The target was acylphosphatase from Raineyella.

Target sequence: MTDTSLEELHAVVHGHVQGVGFRFWTERQAAQLGLVGWVANRSNGTVEILAQGTHEQVVELLRKLKSPMTPGAVEFLDREIRTPTQRYHSFDISY

Starting nanobody (VHH), numbered sequentially along the chain, as is the target: QVQLVESGGGSVQAGGSLRLSCAASGSISSISMYGWFRQAPGKEREGVAALDVGDGDTYYANSVKGRFTVSLDNAKNTVYLQMNSLKPEDTALYYCAAYELDDGDTYRIELNVYWGQGTQVTVSA

Predicted complex (target, then binder):
């Protein structure tokens, strides 16, 4: 089994997504899926996410981000699935 | 243009069951997900269950997992919420929502959300 299956989701989430528990919810979903990386509030009102795992884990987080189960109200999100350039060891809320 | 009409709400004793329906009409071919939400007096609206139209995957709030089941009848364009083992804390106004995702070849995914008017569920101790 090789690490060549490791993928990285980079997403920027727009909408009413700060101050509504979105980062905590994201961390919980990522932990349940076995993903590593981070989620952070940004000064322009967005939430930025970087999540690393298998393709299946990464795609599942993206599906959850597009779902009605998110806190607040997602209006749109920008996303990219790519090959990681560095590795993380846990999923953390970054400030 | 998507219209959602909920039905099936009512009053039931704790431990009972109800089945909610949400009939979808209009431009529904672009709907990617349906969701059920609820709002109790004095609380924020919360997501209860969701269903992905494409692959049938389902999602549940922890408070209802194992008790509620969401399903879709594609022929009738109707989403159901089967609610079993109801508790007084399940008392709320229940809403259906439909999510239209613009997820073509672009980097950006846009979400348009359509809401029904809600159906009341009341669970007596």
């Amino acid at each position: 089994m090789t690490d060549t299956s490791l993928e990285e989701l980079h997403a920027v989430v727009h909408g009413h997504v700060q101050g509504v528990g979105f980062r905590f919810w994201t961390e919980r979903q990522a932990a349940q899926l076995g993903l590593v990386g981070w989620v952070a509030n940004r000064s322009n009102g967005t939430v930025e996410i970087l999540a690393q795992g298998t393709h299946e884990q990464v795609v599942e987080l993206l599906r959850k981000l597009k779902s009605p189960m998110t806190p607040g109200a997602v209006e749109f999100l920008d996303r990219e699935i790519r090959t990681p350039t560095q590795r993380y060891h846990s999923f953390d809320i970054s400030y | 243009q998507v219209q959602l009409v909920e039905s099936g709400g009512g009053s039931v004793q704790a431990g009972g069951s109800l089945r909610l329906s949400c009939a979808a009409s209009g431009s529904i071919s672009s709907i990617s997900m349906y969701g059920w939400f609820r709002q109790a007096p004095g609380k924020e609206r919360e997501g209860v269950a969701a269903l992905d139209v494409g692959d049938g995957d389902t999602y549940y709030a922890n408070s209802v997992k194992g008790r509620f089941t969401v399903s879709l009848d594609n022929a009738k364009n109707t989403v159901y919420l089967q609610m079993n083992s109801l508790k007084p804390e399940d008392t709320a106004l229940y809403y259906c929502a439909a999510y239209e995702l613009d997820d073509g070849d672009t980097y950006r995914i846009e979400l348009n959300v359509y809401w029904g008017q809600g159906t009341q569920v009341t669970v007596s101790a």

All structures and outcomes described here are predictions from a structural model, plausible but unverified by experiment.

The first design carried p.Gly104Pro in the binder's CDR3, where the glycine only grazed the target's Arg79. Next to the starting design, the variant was predicted to bind worse. It could not be placed on the target with confidence, so its contacts were uncertain. Glycine allows backbone angles that proline forbids, and the loop may have needed that freedom. The starting design remained the running best.

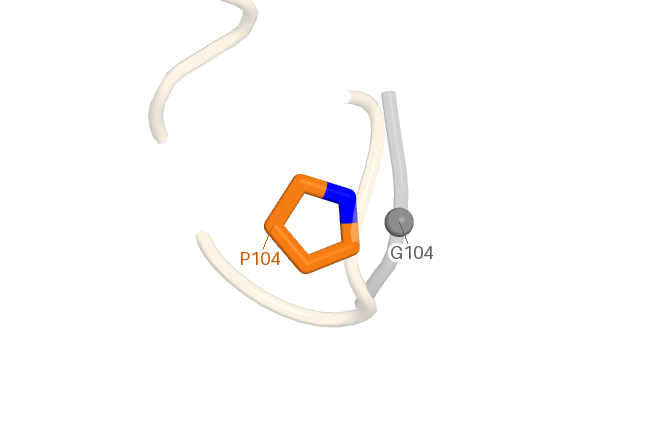
Close-up of p.Gly104Pro, with the old residue gray and the new one orange; target residues, blue in these close-ups, are too distant to be drawn here. Only one of the repeated predictions is pictured each time, with dashes for its possible hydrogen bonds; the text follows the consensus of the predictions, so the two can differ.

The edit p.Glu110Thr replaced a CDR3 glutamate that lay against the target's Phe76. The prediction was a large improvement on the running best, and the edit was kept. Threonine made only glancing contact with the target's Glu75 and Phe76, so added contact did not explain the gain. Possibly it helped to remove a negative charge near Glu75, or the beta-branched threonine favored the extended backbone with which this loop paired with a target strand.

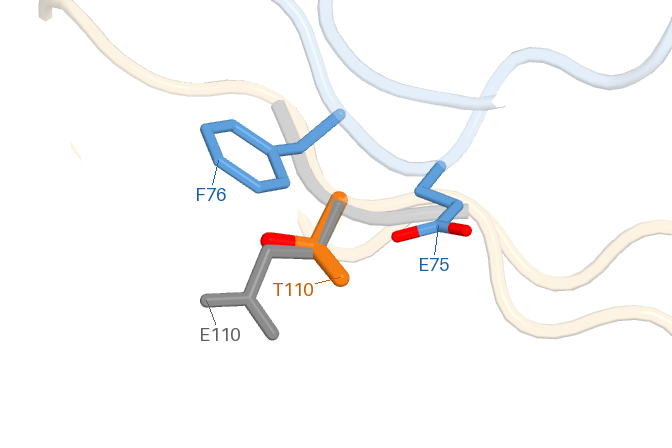
Close-up of p.Glu110Thr with the target's Glu75 and Phe76.

In CDR1, p.Met33Gln changed a methionine that rested on the target's loop residues Ser67 and Pro68. The edit made the modelled binding weaker and was dropped. Glutamine touched the same residues, but the binder's Asp52 and Asp55 lost their salt bridges to the target's Arg63. A polar amide was probably a poorer partner for the proline ring than the nonpolar methionine.

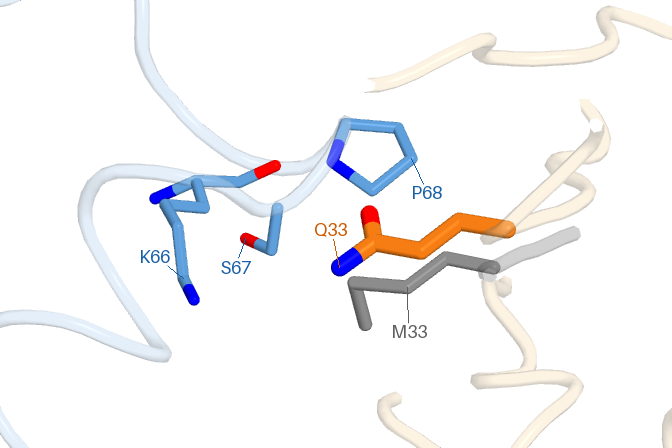
Close-up of p.Met33Gln with the target's Lys66, Ser67 and Pro68.

Next came p.Leu111Ile in CDR3. The leucine contacted the target's Lys66 and Val74 and shared a main-chain hydrogen bond with its Glu75. With this edit, the predicted hold on the target tightened greatly, and the design became the running best. Isoleucine kept all those contacts, while the binder's Met33 gained contact with the target's Arg63, and its Tyr59 with the target's Lys64. Branching closer to the backbone may have steadied the strand pairing and seated the whole binder more snugly.

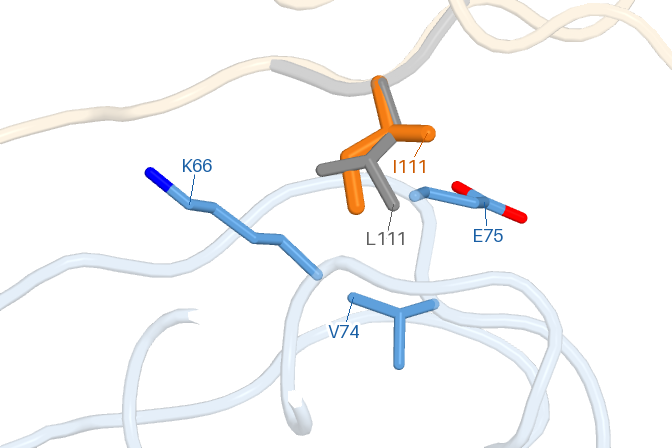
Close-up of p.Leu111Ile with the target's Lys66, Val74 and Glu75.

The edit p.Thr106Pro altered a CDR3 residue whose backbone was hydrogen-bonded to the target's Arg79. In this binder, it did not appreciably alter computed binding, and threonine was retained. The bond survived, which made chemical sense: proline lacks an amide hydrogen, but its carbonyl can still accept a bond. The threonine side chain apparently contributed little.

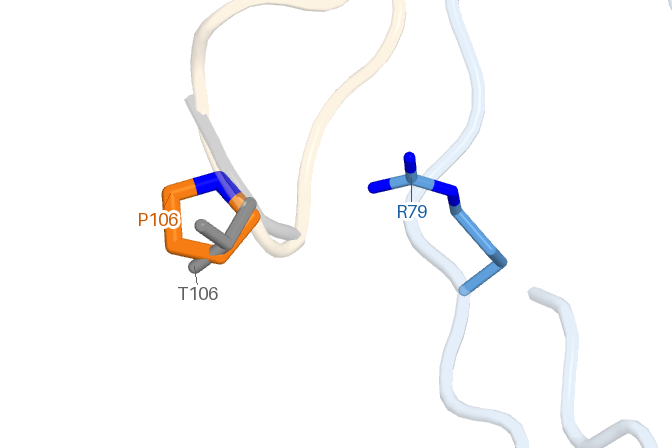
Close-up of p.Thr106Pro with the target's Arg79.

In CDR2, p.Tyr59Arg replaced a tyrosine that formed hydrogen bonds with the target's Glu60 and Arg63 and leaned on its Lys64 and Met69. With arginine in place, predicted binding fell sharply, and the edit was discarded. Arginine formed a salt bridge with Glu60 but brought its positive charge close to Arg63 and Lys64. Elsewhere, the binder's Asp103 gained a salt bridge to the target's Lys66, and Met33 lost contact with Arg63. Repulsion and the loss of the tyrosine's packing probably outweighed the new charge pairs.

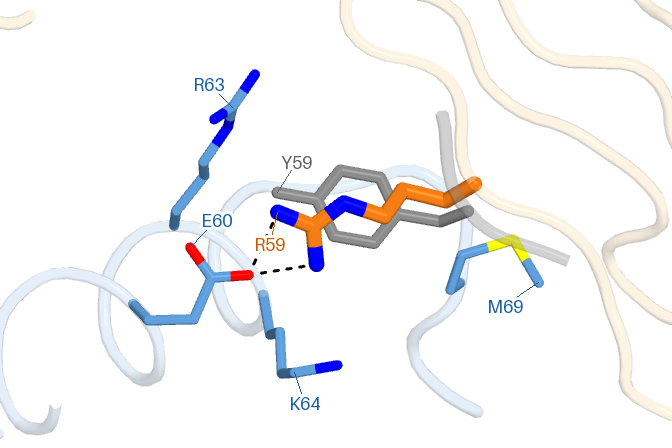
Close-up of p.Tyr59Arg with the target's Glu60, Arg63, Lys64 and Met69.

The next design, p.Tyr99Leu, changed a CDR3 tyrosine that covered the target's Ser67 and Pro68. Compared with the running best, it was predicted to bind far worse and was set aside. Leucine still reached both residues, although the binder's Tyr59 lost contact with the target's Lys64. Aromatic faces stack well against proline, and a shorter, branched side chain was probably an inadequate substitute.

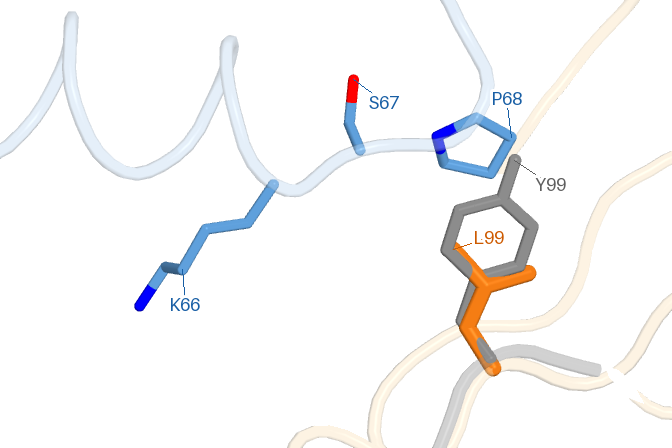
Close-up of p.Tyr99Leu with the target's Lys66, Ser67 and Pro68.

With p.Tyr59His, a smaller ring replaced the CDR2 tyrosine that engaged the target's Glu60, Arg63, Lys64 and Met69. The computed result was a regression from the running best, so tyrosine stayed. Histidine merely brushed those residues, probably lacking the reach to reproduce the hydrogen bonds and packing. Its penalty was milder than arginine's, consistent with a side chain that gave up contacts without adding a full positive charge.

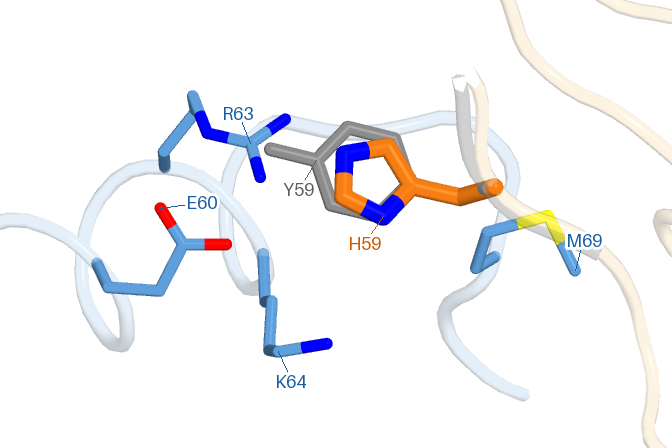
Close-up of p.Tyr59His with the target's Glu60, Arg63, Lys64 and Met69.

The edit p.Tyr99Phe removed only the hydroxyl from the CDR3 ring lying over the target's Ser67 and Pro68. It left the binder with weaker predicted binding and was not kept. Phenylalanine touched the same residues, so the contacts did not explain the loss. Since it cost less than leucine, the ring probably supplied part of the benefit and the hydroxyl the rest.

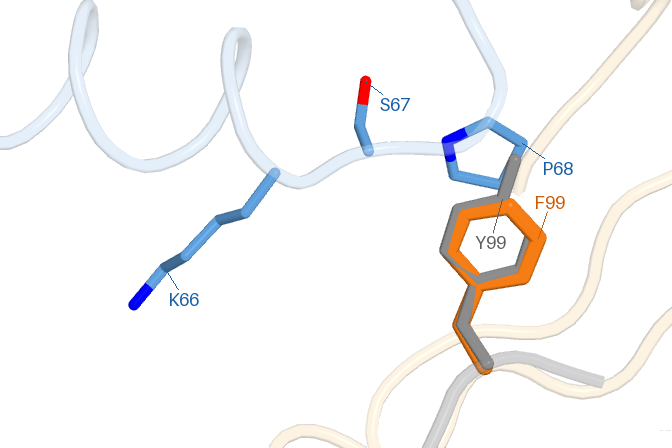
Close-up of p.Tyr99Phe with the target's Lys66, Ser67 and Pro68.

Farther along CDR3, p.Tyr107Phe changed a tyrosine that lay along the target's Asp78 and Arg79 and made backbone hydrogen bonds with Arg79. The modelled hold on the target was essentially unchanged, and the running best stood. Phenylalanine lost the packing but kept the hydrogen bonds, suggesting that this position worked mainly through its backbone.

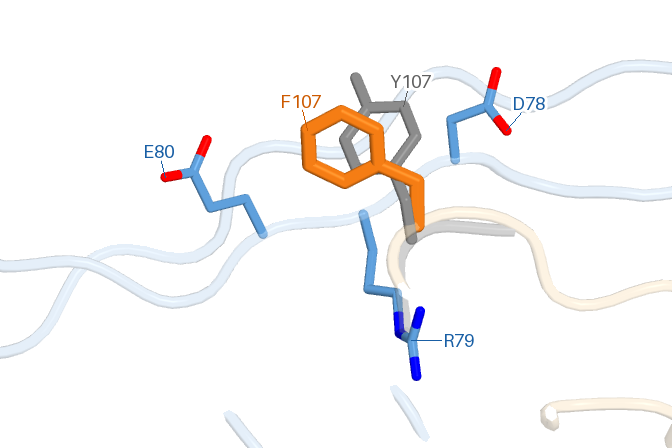
Close-up of p.Tyr107Phe with the target's Asp78, Arg79 and Glu80.

In CDR1, p.Met33Phe replaced the methionine that by then touched the target's Arg63, Ser67 and Pro68. In this binder, the edit boosted predicted binding, and it joined the running best. Phenylalanine preserved those contacts and also reached the target's Lys66. Its broad face probably suited the proline ring and the hydrocarbon stems of the arginine and lysine. Together with the glutamine result, this pointed to a preference for nonpolar bulk.

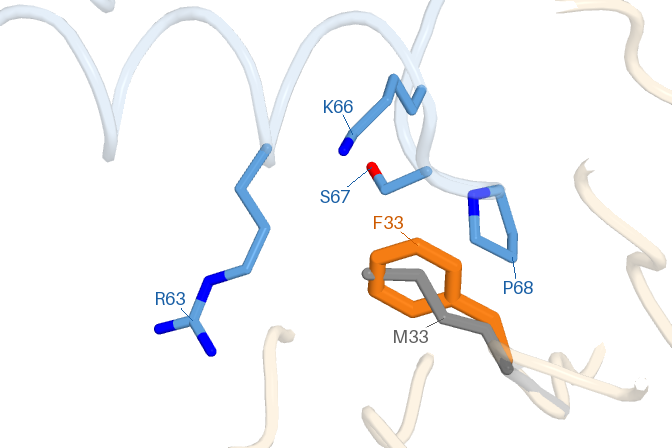
Close-up of p.Met33Phe with the target's Arg63, Lys66, Ser67 and Pro68.

The edit p.Tyr99Asn put a small amide in place of the CDR3 tyrosine on the target's Ser67 and Pro68. With it in place, computed binding dropped steeply, and the edit was rejected. Asparagine formed a hydrogen bond to the backbone of the target's Lys66 and still met Pro68, but no longer rested on Ser67. The new bond apparently could not make up for the missing ring, in keeping with the large loss for leucine.

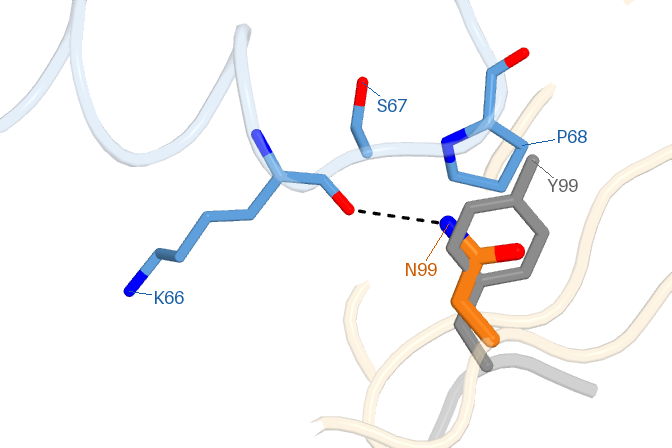
Close-up of p.Tyr99Asn with the target's Lys66, Ser67 and Pro68.

In CDR2, p.Asp55Glu lengthened an acidic side chain that formed a salt bridge with the target's Arg63. Next to the running best, the variant was expected to bind about equally well, so aspartate was retained. Glutamate made only marginal contact with the arginine. That bridge was perhaps dispensable because the binder's Asp52 and Asp57 also lay near Arg63.

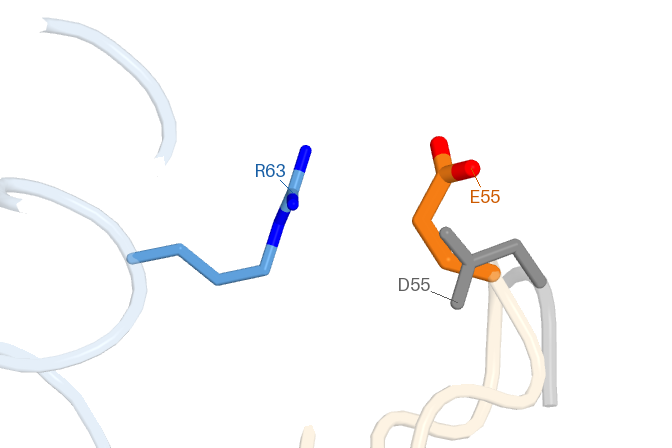
Close-up of p.Asp55Glu with the target's Arg63.

The design with p.Ile109Trp enlarged a CDR3 residue that nestled against the target's Lys66, Leu77 and Arg79 and paired its backbone with Leu77. The model gave a step down from the running best, and isoleucine stayed. Tryptophan kept these contacts and also reached the target's Leu62. The binder's Thr110 settled onto the target's Phe76, while Asp105 lost its backbone hydrogen bond to Arg79. The bulky ring may have pushed the loop out of its preferred position, despite touching more of the target.

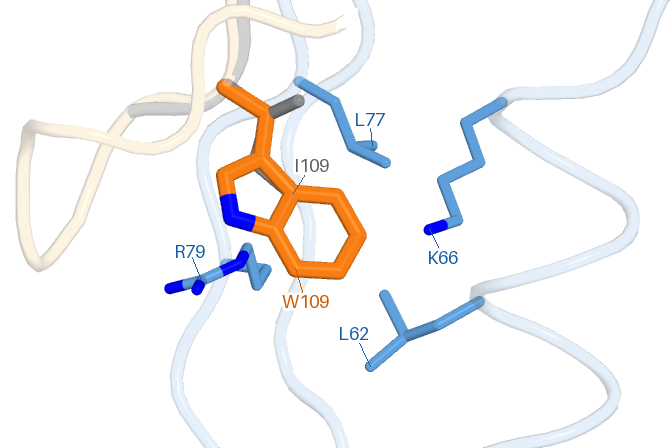
Close-up of p.Ile109Trp with the target's Leu62, Lys66, Leu77 and Arg79.

The edit p.Arg108Asp reversed the charge of a CDR3 arginine that lay across the target's Phe76 and formed a salt bridge with its Asp78. It made the predicted binding much weaker and was not carried forward. The binder adopted a different pose, in which the aspartate paired with the target's Arg79. In the original pose, this short acid would probably have faced repulsion from Asp78 and left Phe76 uncovered.

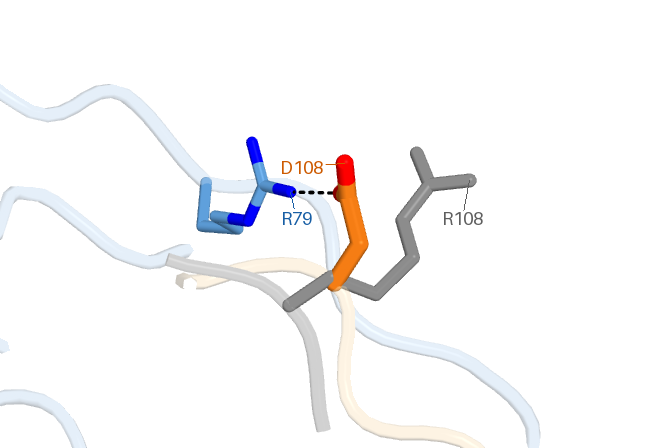
Close-up of p.Arg108Asp with the target's Arg79, showing the old binder laid onto the new pose.

Also in CDR3, p.Leu101Pro replaced a leucine in contact with the target's Lys66. With proline, the computed hold on the target loosened, so leucine was kept. Proline still touched Lys66, and the binder's Ile109 and Ile111 gained contact with the target's Leu62 and Glu75, respectively. However, the binder's Phe33 and Asp57 no longer pressed against the target's Arg63, and Tyr59 lost its hydrogen bond to the target's Glu60. Proline may have reshaped CDR3 and tilted the other loops away from the helix.

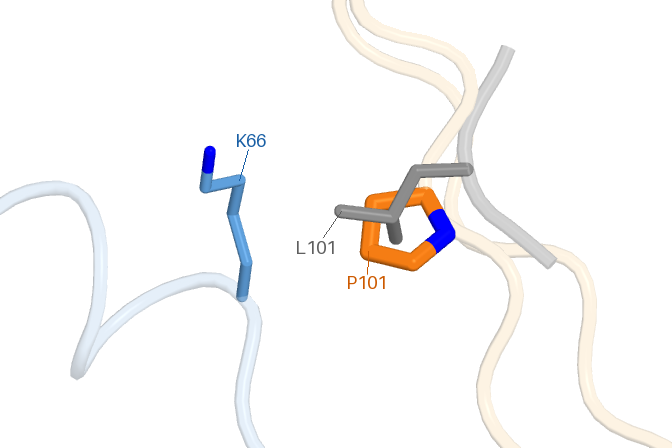
Close-up of p.Leu101Pro with the target's Lys66.

The edit p.Asp105Gln neutralized a CDR3 aspartate whose backbone was hydrogen-bonded to the target's Arg79. In this binder, it made no real difference to predicted binding, and the running best stood. Glutamine had no lasting contact with the target, suggesting that neither the charge nor that bond mattered much.

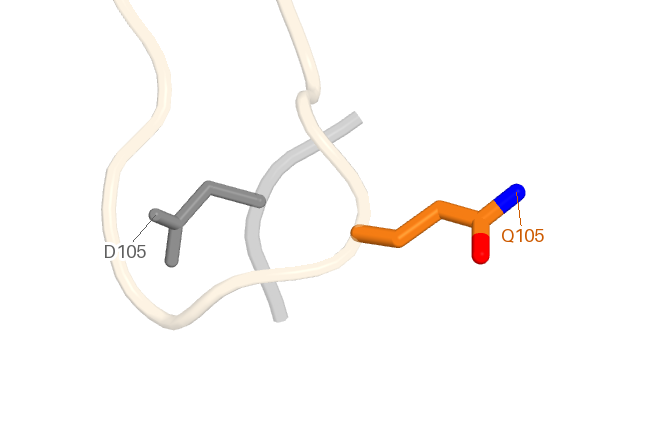
Close-up of p.Asp105Gln, with no target residue near enough to be drawn.

The best design overall combined p.Met33Phe, p.Glu110Thr and p.Leu111Ile. It was predicted to bind far better than the starting design, with a confidently modelled interface.

Final sequence: QVQLVESGGGSVQAGGSLRLSCAASGSISSISFYGWFRQAPGKEREGVAALDVGDGDTYYANSVKGRFTVSLDNAKNTVYLQMNSLKPEDTALYYCAAYELDDGDTYRITINVYWGQGTQVTVSA

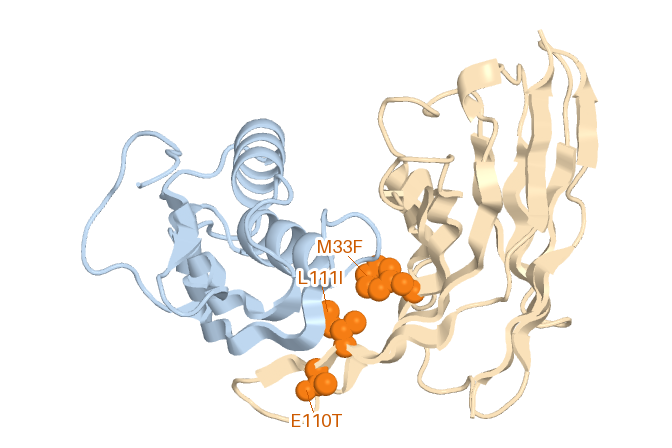
The whole final complex, with the target pale blue, the binder pale orange and the side chains that differ from the start as orange spheres.

Along the target's strand from Val74 to Arg79, the predictions favored backbone pairing through binder positions 107, 109 and 111. They preferred beta-branched residues from 109 to 111, in the order isoleucine, threonine, isoleucine, and a long, positive side chain at 108 to meet the target's Phe76 and Asp78.

Around the target's Ser67 and Pro68, the predictions favored aromatic rings: phenylalanine at binder position 33 and tyrosine, hydroxyl included, at 99. The binder's Phe37 and Ala50 also touched Pro68 but were never varied. On the target's helix, tyrosine was the preferred residue at binder position 59, with acidic CDR2 residues near the target's Arg63. Binder positions 55, 105, 106 and 107 each tolerated the substitution tried.

The predictions disfavored polar amides against the target's Pro68, a positive charge at binder position 59, a negative one at 108, tryptophan's bulk at 109, and proline at 101 or 104. A new salt bridge, hydrogen bond or contact did not by itself improve predicted binding when it displaced a side chain that already fitted.